Scientist: The target is a Bacillaceae immunity protein 30 domain-containing protein, possibly just one domain of it: MKLNAEVYRLGLLIGFFSIQEVIIWADTLIEQLDKPPYEIIMLSLSSKDDICTVERKLSEIKGEYDTELLPKIIMGLMNDYLHDKENTGRVIKSLEQLLKYLPSNDDEIESEIHFLSDGYYLAHQNIYGEEQEVLDNLRVFLQQFRGYTCYKGASIVKD

The starting nanobody, numbered sequentially along its chain, is: QVQLVESGGGLVQAGGSLRLSCAASGRTSKVKHMGWFRQAPGKERDIVAAISLSYGLTYYADSVKGRFTISRDNAKNTVYLQMNSLKPEDTAVYYCNAGKGLGIRDDGDVSWGQGTQVTVSS

In silico complex, binder last:
């Protein structure tokens, strides 16, 4: 539960998730749990809250989590979004924002995000290249994280 | 410091082939990407191709797509540019670079080679 809450919190911060997606997650937990935590119930009531308020509510969910997993889970979810090529720009922009939150020892991941962002800039401005080539490279890079999406599917059982 | 040593340039007839090499040495631990740029007389330096050393991702300029292939040799810290079906408009000084990303948005640490002349006669 705490891990998934932190995934949604980071996803909001980088513009990858919306408040509505957070509410849907909370509502799903309320339907599936016999005794949903107070914090999840309060989160489901966020339809009129701003992002800062929802982020704070997410941060108040109790538990421990592995901070090194967060960027990997987010990138795994981004990989799922690329089945629709219309999401290429959204994923690139969210990856650029994710740079602020990466562990300091991920120089290779940082470099690849810069490489992909530069390629998108060239293609999107019609300077060089095609957006399809950026999408193909983005898929090759992100596929290494596809195994991390099962954490989202397992959130009901426990953290 | 990263040093880049280019080789393989020369004079070739239209329709011919050349293979450029760029060997990186020195402090290569931070070199994640390498690429080729070219500059014709009176023109700006333009990207030709680039490759990710870790993941093998590639980019090509539209004008060289299908004719040029960038590749890497991980053991030698060397990248290659195989140039086929050369045209007179490919005539330029070809520069190797190494650093972050594609080297098109100046974020610092990009090292350049000395350049190698490629001349394609008609």
């Amino acid at each position: 539960m705490k891990l998934n809450a932190e995934v949604y919190r980071l996803g909001l911060l980088i513009g990858f998730f919306s408040i509505q997606e957070v509410i849907i997650w909370a509502d799903t937990l309320i339907e599936q749990l016999d005794k949903p935590p107070y914090e999840i119930i309060m989160l489901s009531l966020s339809s009129k809250d701003d992002i800062c308020t929802v982020e704070r509510k997410l941060s108040e969910i109790k538990g421990e989590y592995d901070t090194e997993l967060l960027p990997k889970i987010i990138m795994g979810l981004m990989n799922d979004y690329l089945h629709d090529k219309e999401n290429t720009g959204r994923v690139i922009k969210s990856l650029e924002q994710l740079l602020k939150y990466l562990p300091s020892n991920d120089d290779e991941i940082e470099s690849e995000i810069h490489f992909l962002s530069d390629g998108y800039y060239l293609a999107h401005q019609n300077i060089y290249g095609e957006e399809q080539e950026v999408l193909d490279n983005l898929r090759v890079f992100l596929q290494q994280f596809r195994g991390y999406t099962c954490y989202k599917g397992a959130s009901i059982v426990k953290d | 410091q990263v040093q880049l040593v280019e080789s393989g340039g020369g004079l070739v007839q239209a329709g011919g082939s050349l293979r450029l090499s760029c060997a990186a040495s020195g402090r290569t631990s931070k070199v994640k990407h390498m690429g080729w740029f070219r500059q014709a007389p009176g023109k700006e330096r333009d990207i030709v191709a680039a490759i990710s050393l870790s993941y093998g991702l590639t980019y090509y300029a539209d004008s060289v797509k299908g004719r040029f292939t960038i590749s890497r040799d991980n053991a030698k810290n060397t990248v290659y540019l195989q140039m086929n079906s050369l045209k007179p408009e490919d005539t330029a000084v070809y520069y190797c670079n190494a650093g972050k990303g594609l080297g098109i948005r100046d974020d610092g640490d990009v090292s350049w080679g000395q350049g190698t002349q490629v001349t394609v006669s008609s």

Colleague: All structures and binding effects here are computed predictions, not measurements.

Scientist: The first trial is Ser54→Lys, in the binder's CDR2. What happens?

Colleague: Predicted binding is stronger, and this becomes the working design. Serine only rests against the target's Glu108, while lysine keeps that contact and adds a salt bridge, a likely source of the gain. The binder's His33 also picks up a hydrogen bond to target Glu112.

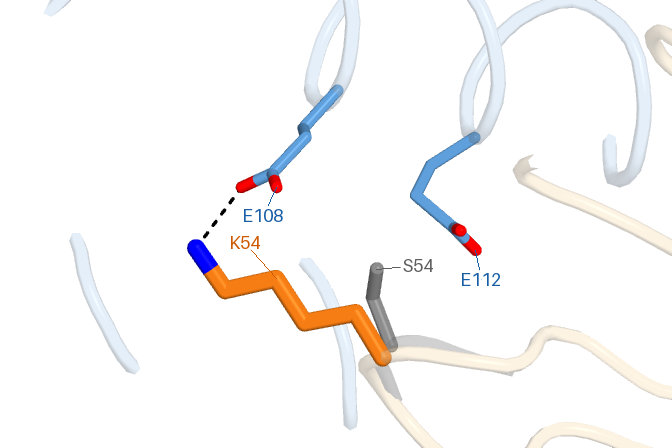
Ser54→Lys beside target Glu108 and Glu112, with the old side chain in gray, the new one in orange and target residues in blue. Each close-up shows one of several predicted models, with close polar atoms joined by dashes; the discussion ignores those that don't recur across predictions.

Scientist: What about Arg105→Tyr, in CDR3?

Colleague: It ranks lower, so arginine stays. Tyrosine still lies against the target's Asp118 and Tyr121, but arginine also makes a salt bridge with Asp118 and a hydrogen bond to target Ser117. Packing alone apparently cannot replace those polar links.

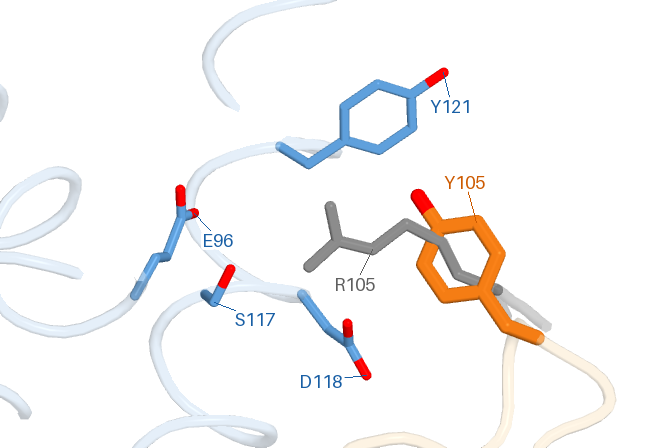
Arg105→Tyr with target Glu96, Ser117, Asp118 and Tyr121.

Scientist: And Ser52→His + Gly101→Arg, in CDR2 and CDR3?

Colleague: That is a far poorer predicted binder, and neither substitution is kept. Ser52 hydrogen-bonds to target Glu112, while Gly101 only grazes target Ser111, His114, Phe115 and Asp118. The variant has no reliable placement on the target, and this trial cannot say which change is responsible.

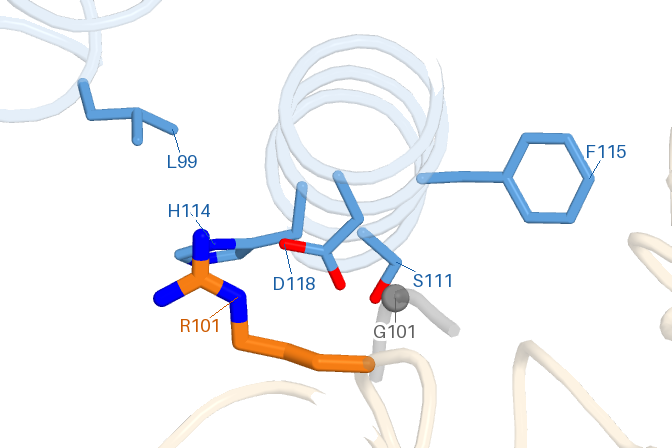
Gly101→Arg near target Ser111, His114, Phe115 and Asp118, with the variant laid onto the earlier design's pose.

Scientist: How does Tyr55→Lys fare, in CDR2?

Colleague: It ranks far lower and is dropped. Tyrosine lies against the target's Glu112, Phe141 and Gln144, hydrogen-bonding to the last. With lysine, no convincing complex emerges. A positive charge might seem suited to the nearby glutamate, but a thin, flexible chain probably cannot replace the ring's broad surface.

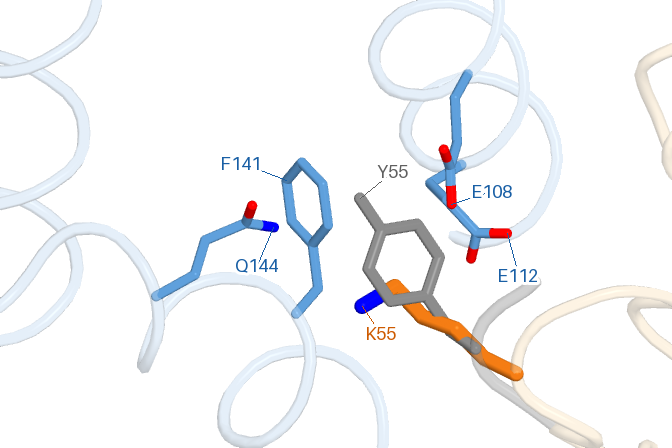
Tyr55→Lys with target Glu108, Glu112, Phe141 and Gln144.

Scientist: What does Ser52→Thr do?

Colleague: Predicted binding is much weaker, so serine remains. Threonine has a hydroxyl that could in principle keep serine's bond to target Glu112, yet the binder's position becomes uncertain. The inference is that even an extra methyl group fits badly here.

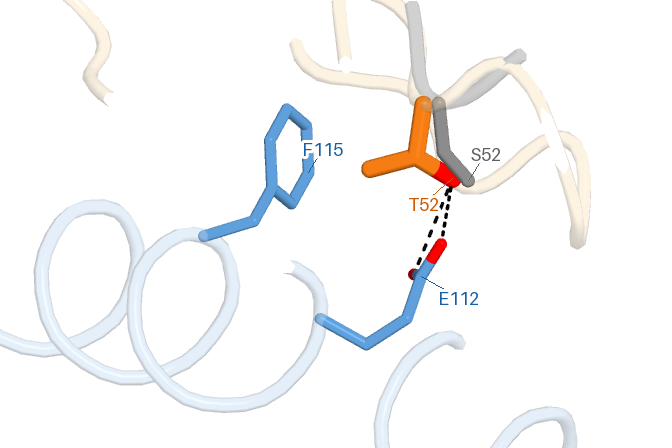
Ser52→Thr beside target Glu112 and Phe115.

Scientist: And Ser52→Asn?

Colleague: This too ranks far lower and is set aside. Asparagine can donate hydrogen bonds, but it is bigger than serine and holds its donor farther out. There is no trustworthy pose to inspect, though the result suggests that polarity is not enough beside target Glu112.

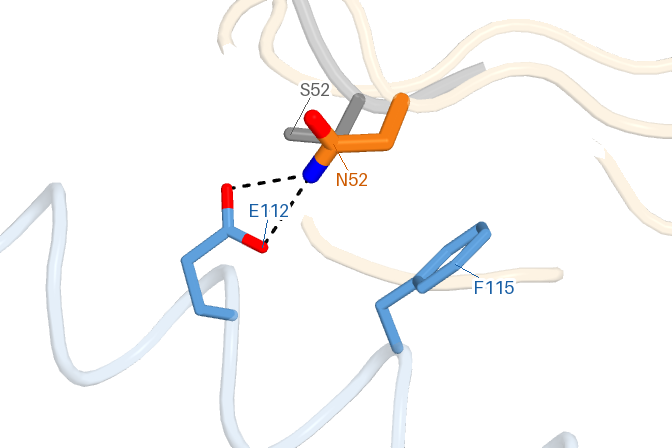
Ser52→Asn beside target Glu112 and Phe115.

Scientist: What comes of His33→Trp + Ser52→Val?

Colleague: A much poorer predicted binder, which is not carried forward. His33, in CDR1, touches target Ser111, Glu112 and Phe115, and like Ser52 it hydrogen-bonds to Glu112. The variant finds no dependable docking position. Valine has no hydroxyl and tryptophan adds bulk, but their effects cannot be separated.

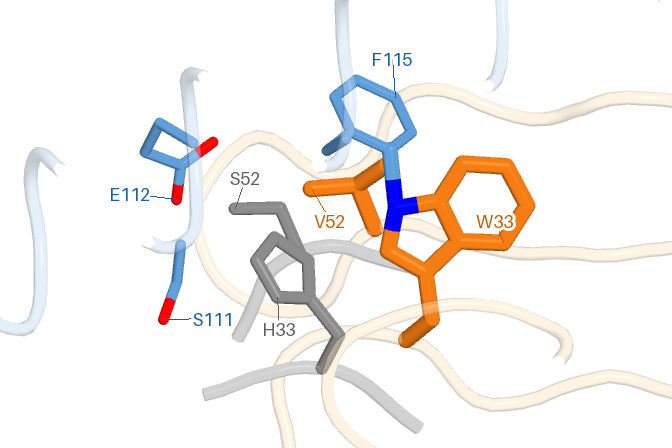
His33→Trp + Ser52→Val with target Ser111, Glu112 and Phe115.

Scientist: How about Leu57→Pro + Tyr59→Phe, both in CDR2?

Colleague: The pair ranks lower, leaving the working design as it is. Leucine reaches target Phe115, Asn137 and Val140, whereas proline keeps only Asn137. Phenylalanine preserves tyrosine's contact with target Leu122 and adds target Tyr128, to which the binder's Asp46 gains a hydrogen bond. Lost hydrophobic packing or proline's rigid backbone could explain the drop, but neither substitution is tested alone.

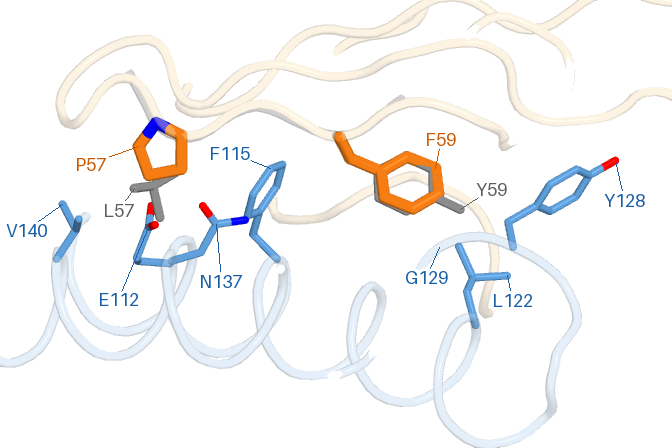
Leu57→Pro + Tyr59→Phe with target Phe115, Leu122, Tyr128, Asn137 and Val140.

Scientist: What happens with Lys32→Tyr + Gly101→Arg, in CDR1 and CDR3?

Colleague: Predicted binding is stronger, and both enter the working design. Tyrosine gives up lysine's salt bridge with target Glu108 but spreads over target Asp107, Glu108 and Ser111. Arginine lies against target His114 and hydrogen-bonds to it, where glycine made only glancing contact. The binder's Ala50 gains packing on target Phe115, while its Leu102 loses a backbone bond to target Asp118.

Neither substitution can take sole credit. Since Arg101 is accommodated here, though, His52 looks the likelier cause of that earlier pair's drop.

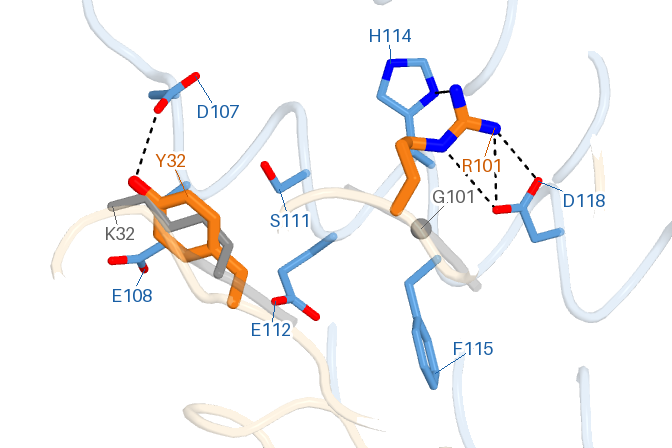
Lys32→Tyr + Gly101→Arg with target Asp107, Glu108, Ser111, His114 and Asp118.

Scientist: And Tyr59→Ser?

Colleague: It is a better predicted binder, so the working design takes Ser59. Tyrosine leans on target Leu122, whereas serine sits against target Tyr128 and hydrogen-bonds to it through both side chain and backbone. The backbones of binder Ala50 and Tyr60 also bond to Tyr128, and binder Ile47 shifts to it from Leu122.

The smaller residue seems to let the target's loop settle closer. That apparently outweighs binder Arg105 losing its contacts with target Ser117 and Tyr121.

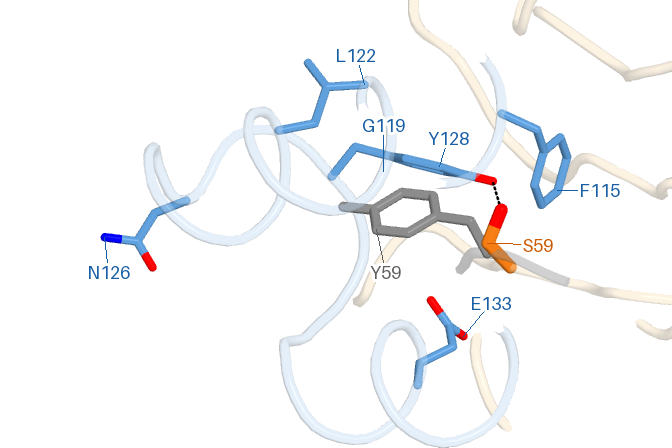
Tyr59→Ser with target Phe115, Leu122, Asn126, Tyr128 and Glu133.

Scientist: What about Tyr55→Asn + Ser59→Trp?

Colleague: The variant ranks far lower and is discarded. The pose shifts, and asparagine bonds to target Glu112 but loses tyrosine's packing and its bonds to target Glu108 and Gln144. Tryptophan touches target Phe115, Gly119, Leu122 and Tyr128, yet the hydrogen bonds from binder positions 59 and 50 to Tyr128 disappear. Either the missing ring at 55 or the bulk at 59 could be to blame.

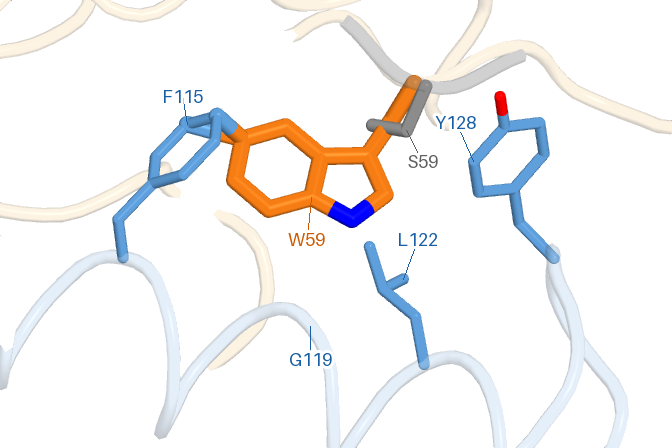
Ser59→Trp with target Phe115, Gly119, Leu122 and Tyr128, the old binder laid onto the new pose.

Scientist: How does Ser52→Arg + Leu57→Ile do?

Colleague: Predicted binding is far weaker, and both are rejected. Arginine replaces serine's hydrogen bond with a salt bridge to target Glu112 and touches target Phe115, but the binder moves. Isoleucine holds none of leucine's contacts, and binder Tyr55 comes away from target Glu112 and Phe141. Crowding at 52 would fit the earlier trials, although isoleucine may contribute.

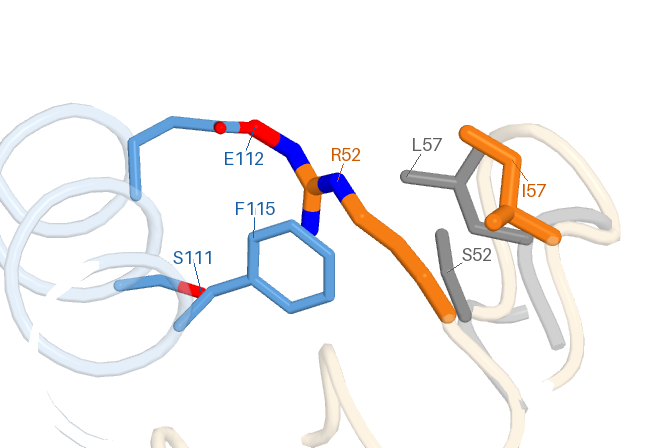
Ser52→Arg + Leu57→Ile with target Ser111, Glu112 and Phe115, the old binder laid onto the new pose.

Scientist: What does His33→Tyr change?

Colleague: It ranks about the same, so histidine stays. Tyrosine keeps the packing on target Phe115 but loses the hydrogen bonds to target Glu112 and the Ser111 backbone. The backbones of binder Lys54 and Tyr55 now bond to Glu112, which may compensate.

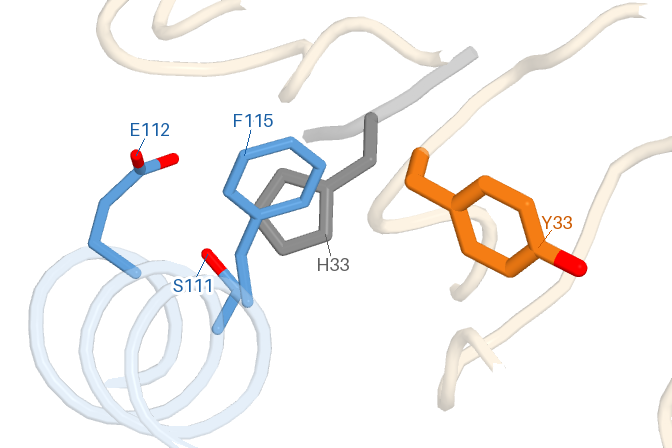
His33→Tyr with target Ser111, Glu112 and Phe115.

Scientist: And Lys30→Ser, in CDR1?

Colleague: Predicted binding is essentially unchanged, and lysine is retained. Its salt bridge with target Asp107 disappears, and serine makes no lasting contact. That charge pair seems to contribute little, perhaps because water competes for it.

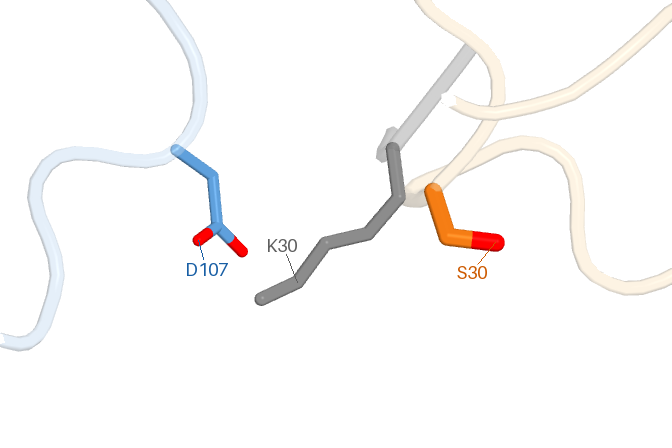
Lys30→Ser near target Asp107.

Scientist: What about Tyr55→Phe + Leu57→Ser?

Colleague: It ranks level with the working design and is not adopted. Phenylalanine loses tyrosine's hydrogen bonds but packs against target Glu108, Glu112, Val140 and Phe141. Serine gives up leucine's contacts with target Leu116 and Val140, still touches Phe115 and Asn137, and bonds to Glu112. Binder Lys54 loses its salt bridge.

Together with the lysine and asparagine variants, this suggests that the ring at 55 matters more than its hydroxyl, though the paired changes may offset each other.

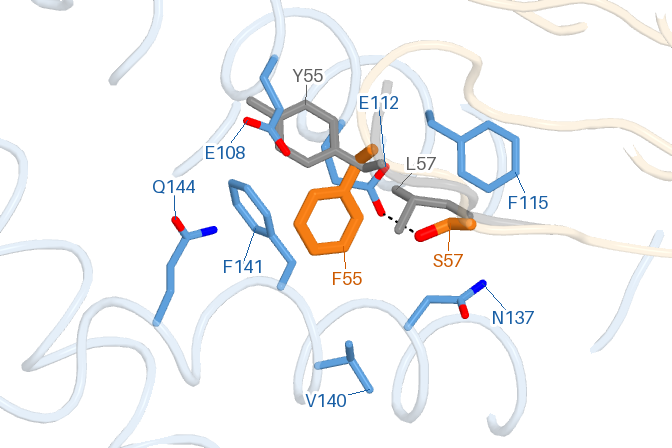
Tyr55→Phe + Leu57→Ser with target Glu112, Phe115, Asn137, Val140 and Phe141, the old binder laid onto the new pose.

Scientist: How does Tyr32→Asn fare?

Colleague: It is a comparable predicted binder, so tyrosine remains. Asparagine keeps only target Ser111, letting go of Asp107 and Glu108, and binder Lys100 loses its salt bridge with Asp107. The ring at 32 thus seems dispensable, which hints, without proving it, that Arg101 matters more in their joint gain.

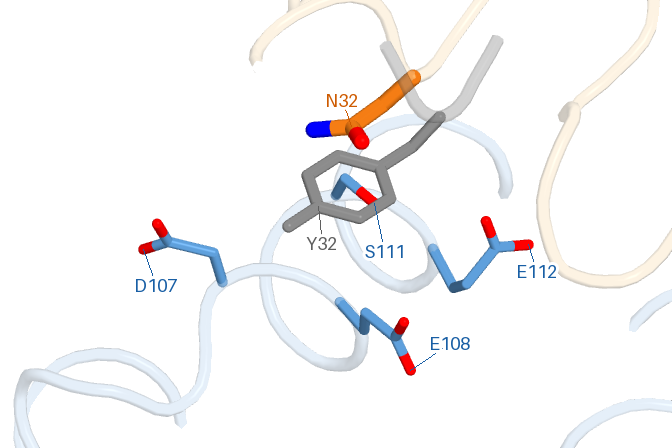
Tyr32→Asn with target Asp107, Glu108, Ser111 and Glu112.

Scientist: And Ser52→Leu?

Colleague: It ranks far lower, and serine is kept. Leucine presses against target Glu112 and Phe115 but cannot make serine's hydrogen bond. Its binder neighbors also lose their hold: Ala50 on target Phe115, Tyr55 on target Phe141, and Thr58 on target Asn137. The added bulk probably pushes CDR2 away from the surface.

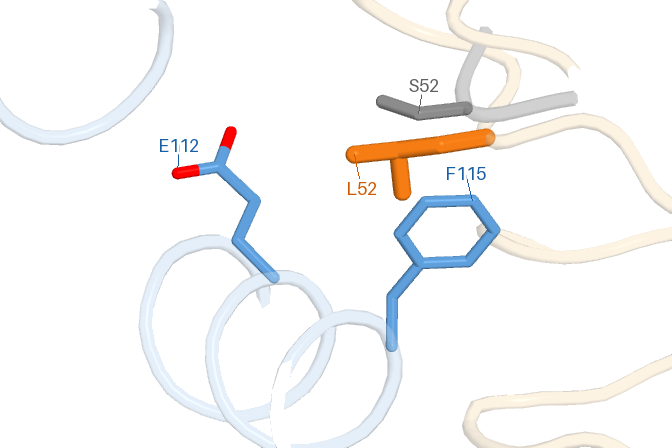
Ser52→Leu beside target Glu112 and Phe115.

Scientist: Which design comes out best overall?

Colleague: The one carrying Lys32→Tyr + Ser54→Lys + Tyr59→Ser + Gly101→Arg. It ranks far higher than the start, although confidence in its predicted interface is only moderate.

Its sequence is: QVQLVESGGGLVQAGGSLRLSCAASGRTSKVYHMGWFRQAPGKERDIVAAISLKYGLTSYADSVKGRFTISRDNAKNTVYLQMNSLKPEDTAVYYCNAGKRLGIRDDGDVSWGQGTQVTVSS

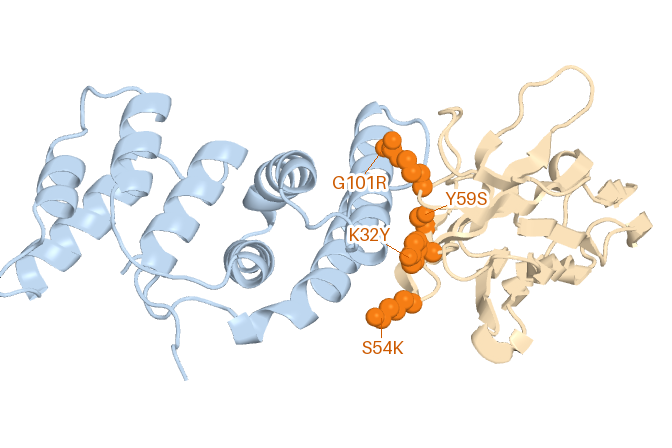
The whole final complex, with the target in pale blue, the binder in pale orange and side chains that differ from the start as orange spheres.

Scientist: So what does this target want from a binder?

Colleague: The predictions favor a closely fitted CDR2. On the binder, that means serine at 52 to bond to target Glu112, an aromatic ring at 55 against target Phe141, and a small polar residue at 59 that lets the nearby backbone engage target Tyr128. Leu57 covers the hydrophobic patch around target Phe115 and Val140, though serine is tolerated there alongside Phe55.

They also favor well-placed positive charge on this acidic surface: Lys54 by target Glu108 and, less certainly, Arg101, which in the final model touches target His114 and pairs with Asp118. Arginine is preferred over tyrosine at 105, although its contacts fade in the final model. Binder positions 30, 32 and 33 accept at least some change.

The predictions argue against anything larger than serine at 52, losing the ring at 55 and, more tentatively, bulk at 59 or proline at 57. A new salt bridge or extra packing is unlikely to help if it displaces the rest of CDR2.